A binder for this site on a bacterial DUF1579 domain-containing protein faces a mixed surface: strands rich in aromatic side chains, interspersed with charges and bordered by polar loops. Burying nonpolar surface is generally favorable, but polar groups stripped of water need new partners.

The target sequence is: MKWLLIALSILVSNLNLKAQTVMDSSTFDFWVGEWSATWDNGNGTVGKGANKIVKILDEKVIQENFADEAGFKGTSISVFNPTQKKWHQAWADNQGGYFDLEGEVIGDKKIFKTKVKEVNDKKYIQRMLFYDIKPQSFTWDWEKSEDGGNTWTLQWRIGYTKMK

The starting design, an 82-residue minibinder, is: MKISSDLSREELADILERHHRALSTRAAYGQPDRGRKRRFRRLARRFRRTGDRAALEEAIDAFLDLYGAGDDAEAFVEELQR

This is the structural model for those sequences.
């Protein structure tokens, strides 16, 4: 009886670990468009911005152009490598931020994350998650891990609504 | 972490404050995080006032809790270890 319960527990755990989905060139097509962005500033005010996402370079590269109402601006380019079957993104912003990110799909969530960086015996990763994806809206989280991706702390949550 | 013996208390305090000031408004490190930023500032001010080595180590940990995931933390660590 104890062995049956252990075996069932192991099977359930393995099924959960296999929720990843293979990516293709269409994985981030939902993201193309012009989006209104809103977020909680944590002081009772609402942050606001816009994100214009277009395809460039013969529709092979997704270009992002983000701007908030306080003067922050950033851009990214994202591309699918068909040999690797992976998406890659480079982000840069007007505050000197730069990220080199790799795409991932886990269940209903679409992700770009950094490689592991070790600083002072901690294993840091940052990632964005796209989820609750609908034709006219999605949620975007910016998260960090200090333990190599085992646990995550929310750094920024943006609600996106399509403008047109 | 091994901190350079060539750095004075004032130099260490200036390193802490300058790097925090440069990074604290950057969106890449998240929105909002007032509690952790207040904790860092309290520890950095305590170190500047007292020279206490424990306060310095706590301020460095608080800095890395805020900024260690990004590429900017390497410059901070390098400056402390020169």
């Amino acid at each position: 009886m104890k062995w049956l319960l252990i075996a069932l527990s192991i099977l359930v755990s393995n099924l959960n670990l296999k929720a990843q989905t293979v990516m293709d060139s269409s994985t981030f097509d939902f993201w193309v468009g012009e989006w209104s962005a809103t977020w909680d500033n944590g002081n009772g005010t609402v942050g606001k911005g816009a994100n214009k996402i277009v395809k460039i370079l013969d529709e092979k590269v997704i270009q992002e152009n983000f701007a908030d109402e306080a003067g922050f601006k950033g851009t990214s380019i994202s591309v699918f490598n068909p040999t690797q079957k992976k998406w890659h993104q480079a982000w840069a912003d007007n505050q000197g931020g730069y990220f080199d990110l790799e795409g991932e799909v886990i269940g209903d969530k679409k992700i770009f994350k950094t490689k592991v960086k070790e600083v002072n015996d901690k294993k840091y990763i940052q990632r964005m998650l796209f989820y609750d994806i609908k034709p006219q809206s999605f949620t975007w989280d910016w998260e960090k891990s200090e333990d190599g991706g085992n646990t995550w702390t929310l750094q920024w949550r943006i609600g996106y609504t399509k403008m047109k | 972490m091994k901190i350079s013996s060539d750095l004075s208390r004032e130099e260490l305090a200036d390193i802490l404050e300058r790097h925090h000031r440069a990074l604290s408004t950057r969106a890449a490190y998240g929105q909002p995080d007032r509690g952790r930023k207040r904790r860092f500032r309290r520890l950095a001010r305590r170190f500047r006032r007292t020279g206490d080595r424990a306060a310095l180590e706590e301020a460095i940990d608080a800095f890395l809790d805020l900024y260690g995931a990004g590429d900017d933390a390497e410059a901070f660590v390098e400056e402390l270890q020169r």

All structures and binding effects here are computed, not measured in a laboratory. Each mutant is compared with the parent sequence, the best design up to that point, and every swap is in the binder.

The first mutant combines the loop swaps T25G, A28W and G68A. The backbone of T25 hydrogen-bonds to target Q95, A28 touches target F99 and bonds through its backbone to target Q126 and W142, and G68 grazes target K117, V119 and Y124. The prediction flags a possible affinity gain, and this becomes the parent sequence. W28 nestles among target F72, W91, F99, W140, W142 and W156 and hydrogen-bonds to target D93. A68 rests on target Y124, while G25 loses its bond. Filling an aromatic pocket with an indole is the likeliest benefit, though the swaps are not separated.

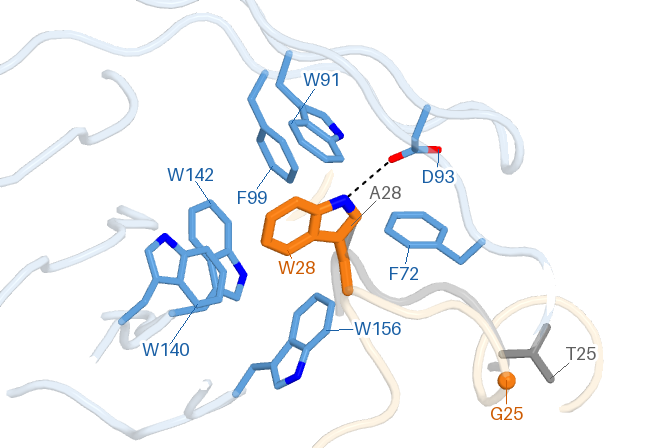
A28W and T25G, with old side chains gray, new ones orange and target residues, including W91, D93 and W142, blue. Dashes in these pictures mark polar contacts in a single prediction; the text follows the consensus of the predictions, so the two can differ.

Next come W28Y, replacing that pocket tryptophan, and R36K, replacing a helix 2 arginine near the like charge of target K144. After these swaps, predicted affinity is far lower. Y28 bonds to target D68 and leaves target W91, D93, F99, W140 and W142, the binder shifts, and K36 finds no steady partner. Tyrosine may fit the pocket poorly, but either swap could be responsible.

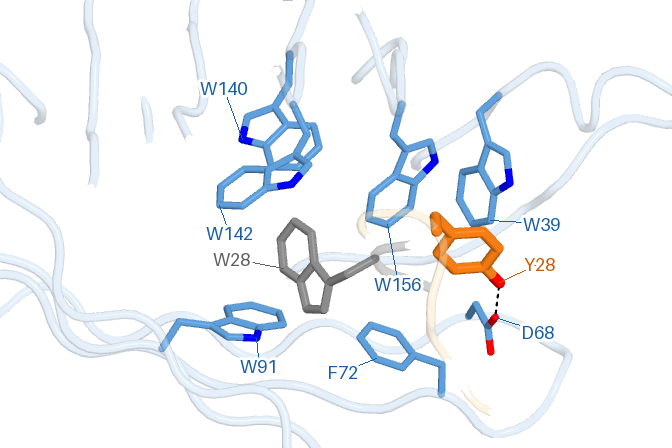
W28Y with target W39, D68, F72 and W91.

Another mutant carries P32L, G70Q and D71Y. P32, in helix 2, lies against target Q155; loop residue G70 brushes target K117 and Q126, and its neighbor D71 forms a salt bridge with that lysine. The modelled complex binds far less tightly than with the parent sequence. The binder cannot be placed reliably, so the cause is uncertain; lost charge and added bulk are both candidates.

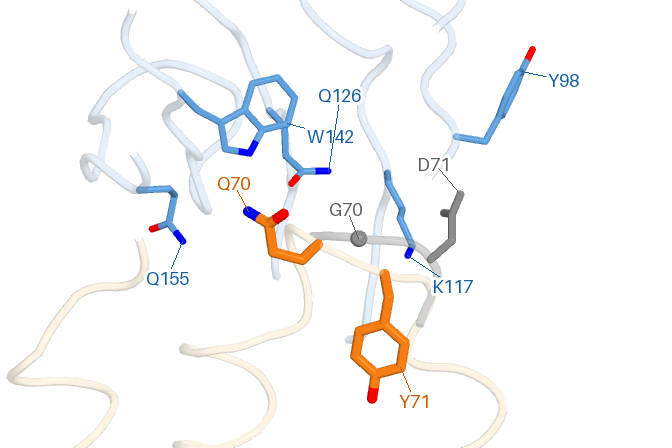
G70Q and D71Y laid onto the parent's pose, near target K117 and Q126.

A27Y enlarges a loop alanine that touches target F72 and W156 and makes a backbone hydrogen bond to target Q95. Predicted affinity after the swap is reduced. Y27 keeps those contacts, reaches target W39 and bonds to target D68, but binder R26 lets go of target Q95. Accommodating this particular ring and its hydroxyl may pull the loop out of place.

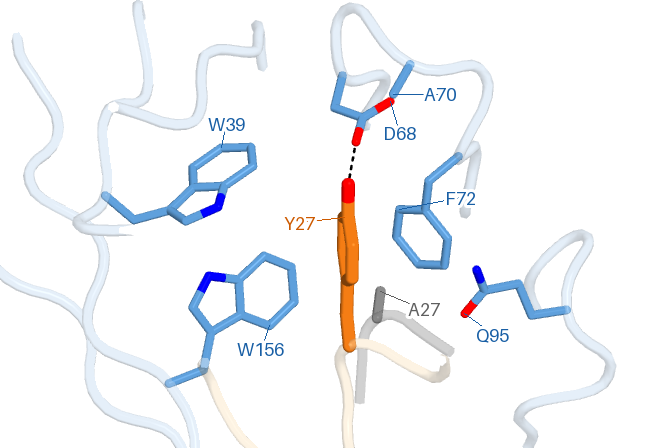
A27Y with target W39, D68, F72, Q95 and W156.

W28I puts a branched aliphatic side chain in place of the indole that sits among the target's aromatics and bonds to its D93. The prediction flags a possible large loss of affinity. I28 has only a contact with target F99 and a backbone bond to target W142, much like the original alanine. Hydrophobicity alone seems insufficient: the pocket appears to favor a broad ring with a suitably placed hydrogen-bond donor.

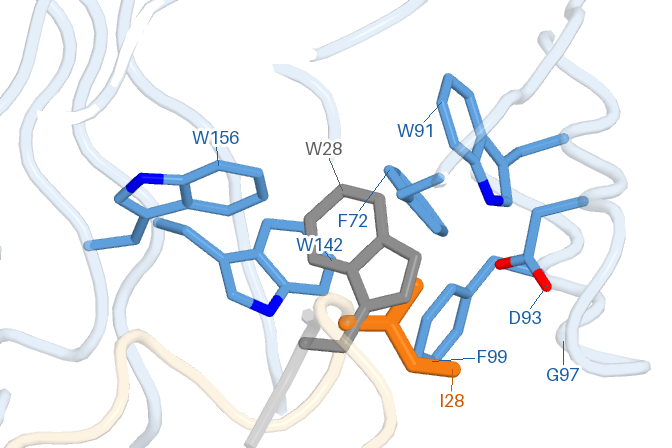
W28I with target W91, D93, F99 and W142.

E74D shortens a helix 4 glutamate that has no lasting target contact in the parent sequence. After E74D, computed affinity is higher, and the swap is carried forward. D74 forms a salt bridge with target K117. Elsewhere, binder D33 pairs with target K144, binder R36 bonds to target T153, and binder D65 meets target E146. Since the charge is unchanged, the gain probably comes from placing the carboxylate on a shorter, less flexible arm.

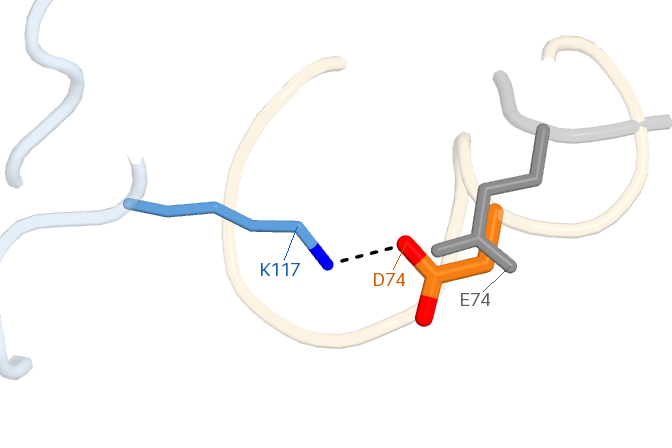
E74D with target K117.

R36K is now tried alone. The arginine, still near target K144, makes a salt bridge with target E146 and a hydrogen bond to target T153. This mutant is predicted to bind far less tightly than the parent sequence, and no dependable binding arrangement emerges. Lysine keeps the charge, so arginine's flat guanidinium group, able to bond in several directions, may be what matters.

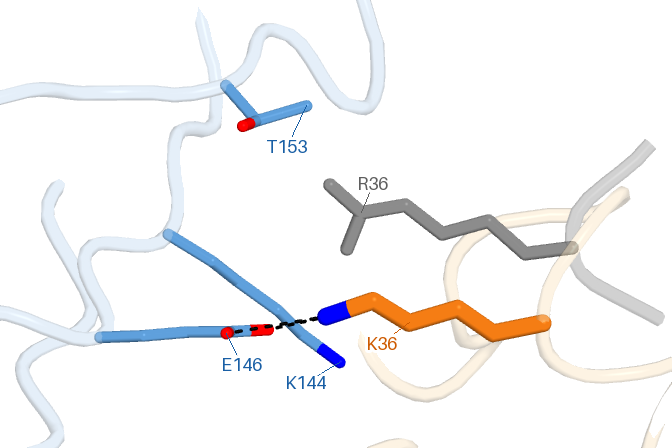
R36K with target K144, E146 and T153.

D71G removes a loop side chain that by now only skims target K117. Expected affinity after the swap is sharply reduced, and the binder's position becomes uncertain. So light a contact does not explain this. Glycine may loosen the loop, or the negative charge may help even without a close pairing.

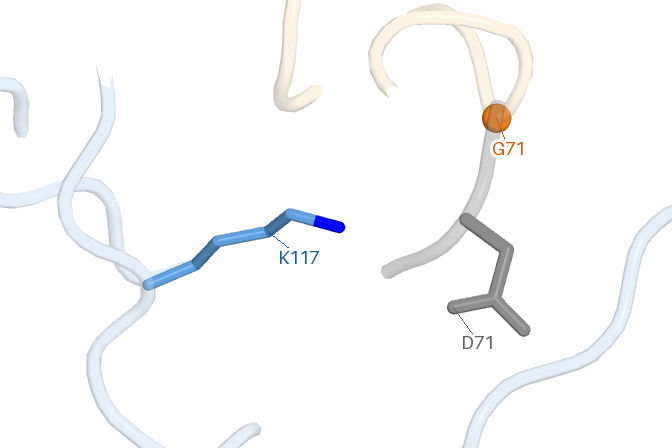
D71G laid onto the parent's pose, near target K117.

L64I exchanges isomers in helix 3, where the leucine sits against target V119, N120 and Y124. The calculation flags a possible large affinity loss and yields no trustworthy complex. Isoleucine branches closer to the backbone, which could spoil the fit and is also less favorable in a helix.

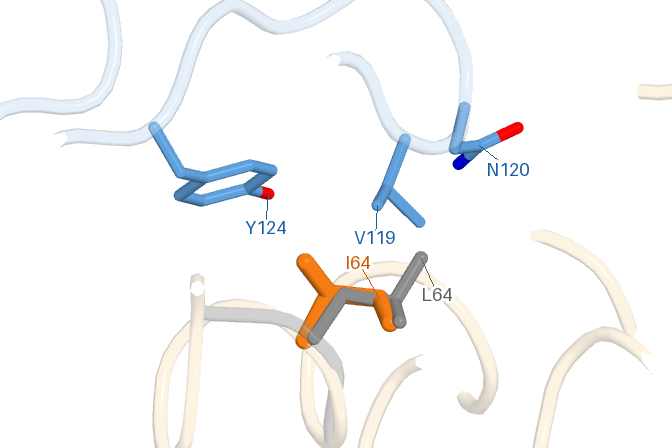
L64I with target V119, N120 and Y124.

M1Y changes the binder's first residue, which leans on target N120 and bonds to it through the backbone. After M1Y, predicted affinity is lower. Y1 keeps those contacts and adds target V119, but binder D61 loses its hydrogen bond to target N120. The ring may disturb a polar pairing worth more than the surface it covers.

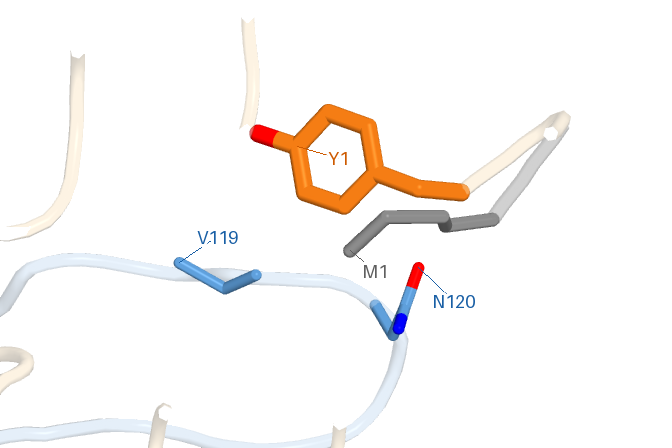
M1Y with target V119 and N120.

D33N neutralizes a helix 2 aspartate that forms a salt bridge with target K144 and a hydrogen bond with target Q155. The modelled complex binds about as tightly as before, and the parent sequence stays. N33 only brushes target Q155, binder R36 loses its bond to target T153, and binder Q31 gains one to the backbone of target D40. Either the new bond compensates, or the lost ones contribute little.

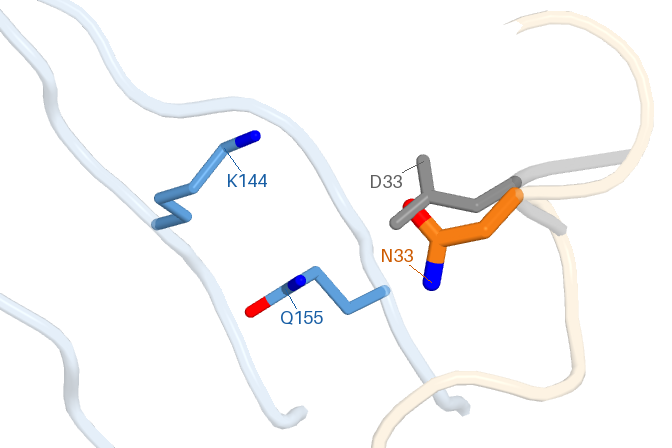
D33N with target K144 and Q155.

Q31S, L66N and V77F arrive together in helices 2, 3 and 4, where the old residues make only glancing contact with target N41, K144 and V119, respectively. Predicted affinity is greatly reduced, with no reliable placement of the binder. The old contacts offer no explanation. Changing hydrophobic helix residues might disturb the binder's own fold, but no swap can be singled out.

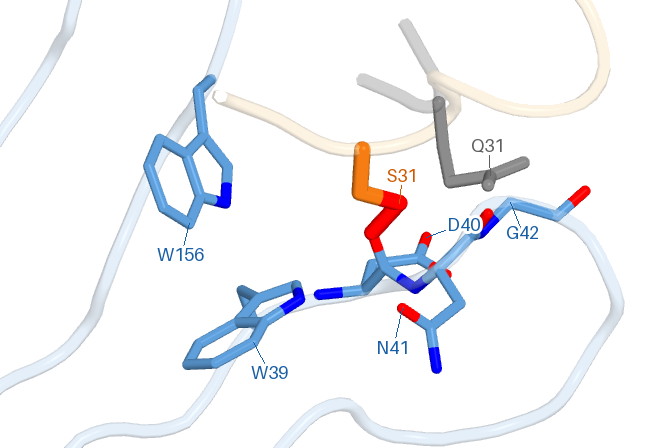
Q31S with target D40, N41, G42 and W156.

D74I replaces the helix 4 aspartate paired with target K117. The prediction flags a possible affinity loss. I74 hardly reaches the lysine, and binder D33, R36 and D61 lose their links to target K144, T153 and N120, respectively. Taken with E74D, this suggests that a short acidic side chain here helps seat the wider interface.

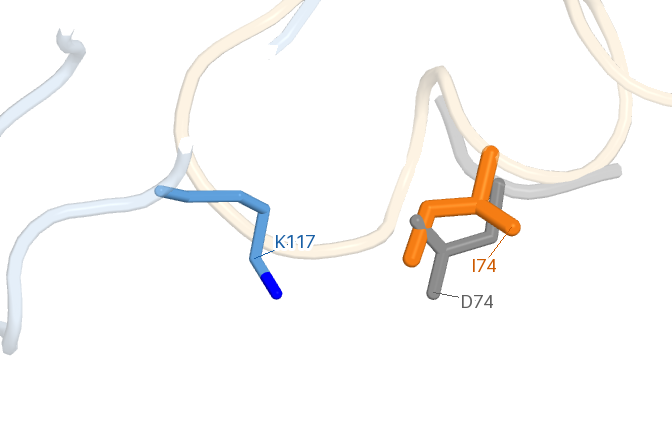
D74I with target K117.

P32A replaces the helix 2 proline resting on target Q155. After P32A, computed affinity is higher, making this the parent sequence. A32 keeps the contact and adds a backbone-to-backbone hydrogen bond with target Q155; binder A69 reaches target I125, while binder R36 releases target T153. Unlike proline, alanine has a backbone NH to donate, which may explain the gain.

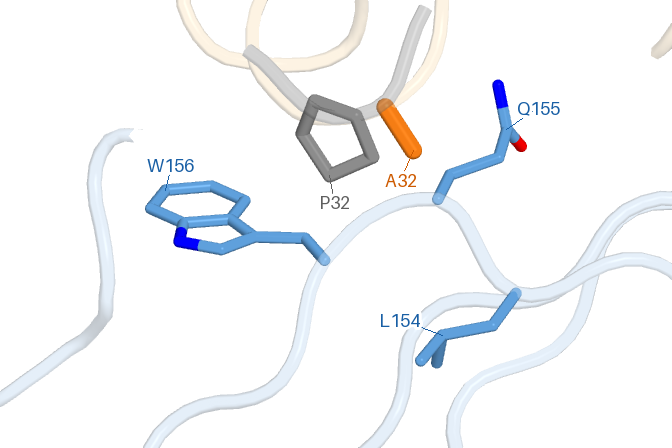
P32A with target L154, Q155 and W156.

A27W and Q31F are made together. Loop residue A27 touches target F72 and W156 and bonds through its backbone to target Q95, while Q31, in helix 2, now lies against target W156. The complex is predicted to bind more tightly than with the parent sequence, and both swaps are kept. W27 contacts target F66, F72, W140, W156 and I158, with backbone bonds to target Q95 and W156, while binder W28 gives up target W156. F31 covers the target loop of N41, G42 and N43. The indole seems to reach nonpolar surface that tyrosine misses at this position, though either new ring could supply the gain.

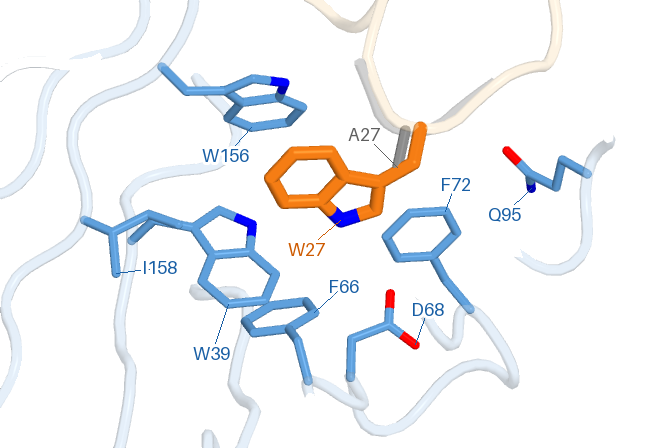
A27W with target F66, F72, Q95, W156 and I158.

This mutant is the best overall, carrying T25G, A27W, A28W, Q31F, P32A, G68A and E74D. It is predicted to bind far better than the starting design, through a confidently modelled interface.

Its sequence is: MKISSDLSREELADILERHHRALSGRWWYGFADRGRKRRFRRLARRFRRTGDRAALEEAIDAFLDLYAAGDDADAFVEELQR

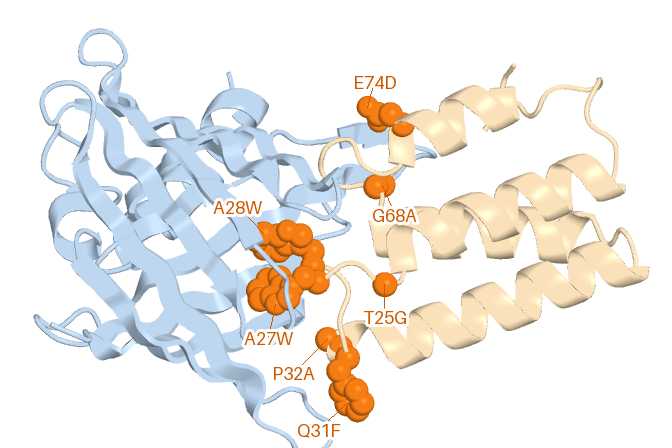
The whole final complex, with the target pale blue, the binder pale orange and side chains that differ from the start as orange spheres.

The predictions favor a binder that fills the target's aromatic surface with tryptophans at positions 27 and 28, the latter also bonding to target D93. Evidence is strongest for W28, since W27 is tested only alongside F31, which covers the neighboring target loop. Alanine is preferred to proline at binder position 32, although its added backbone bond is absent from the final model.

Around that center, the predictions favor binder L64 against target V119, N120 and Y124, binder R36 opposite target E146, and binder D71 and D74 beside target K117. The charge on binder D33 appears dispensable. They argue against tyrosine at binder positions 1 and 27, isoleucine at 28, 64 and 74, lysine at 36 and glycine at 71. On this surface, matching charge or hydrophobicity seems to be only a start, and the side chain's shape must fit as well.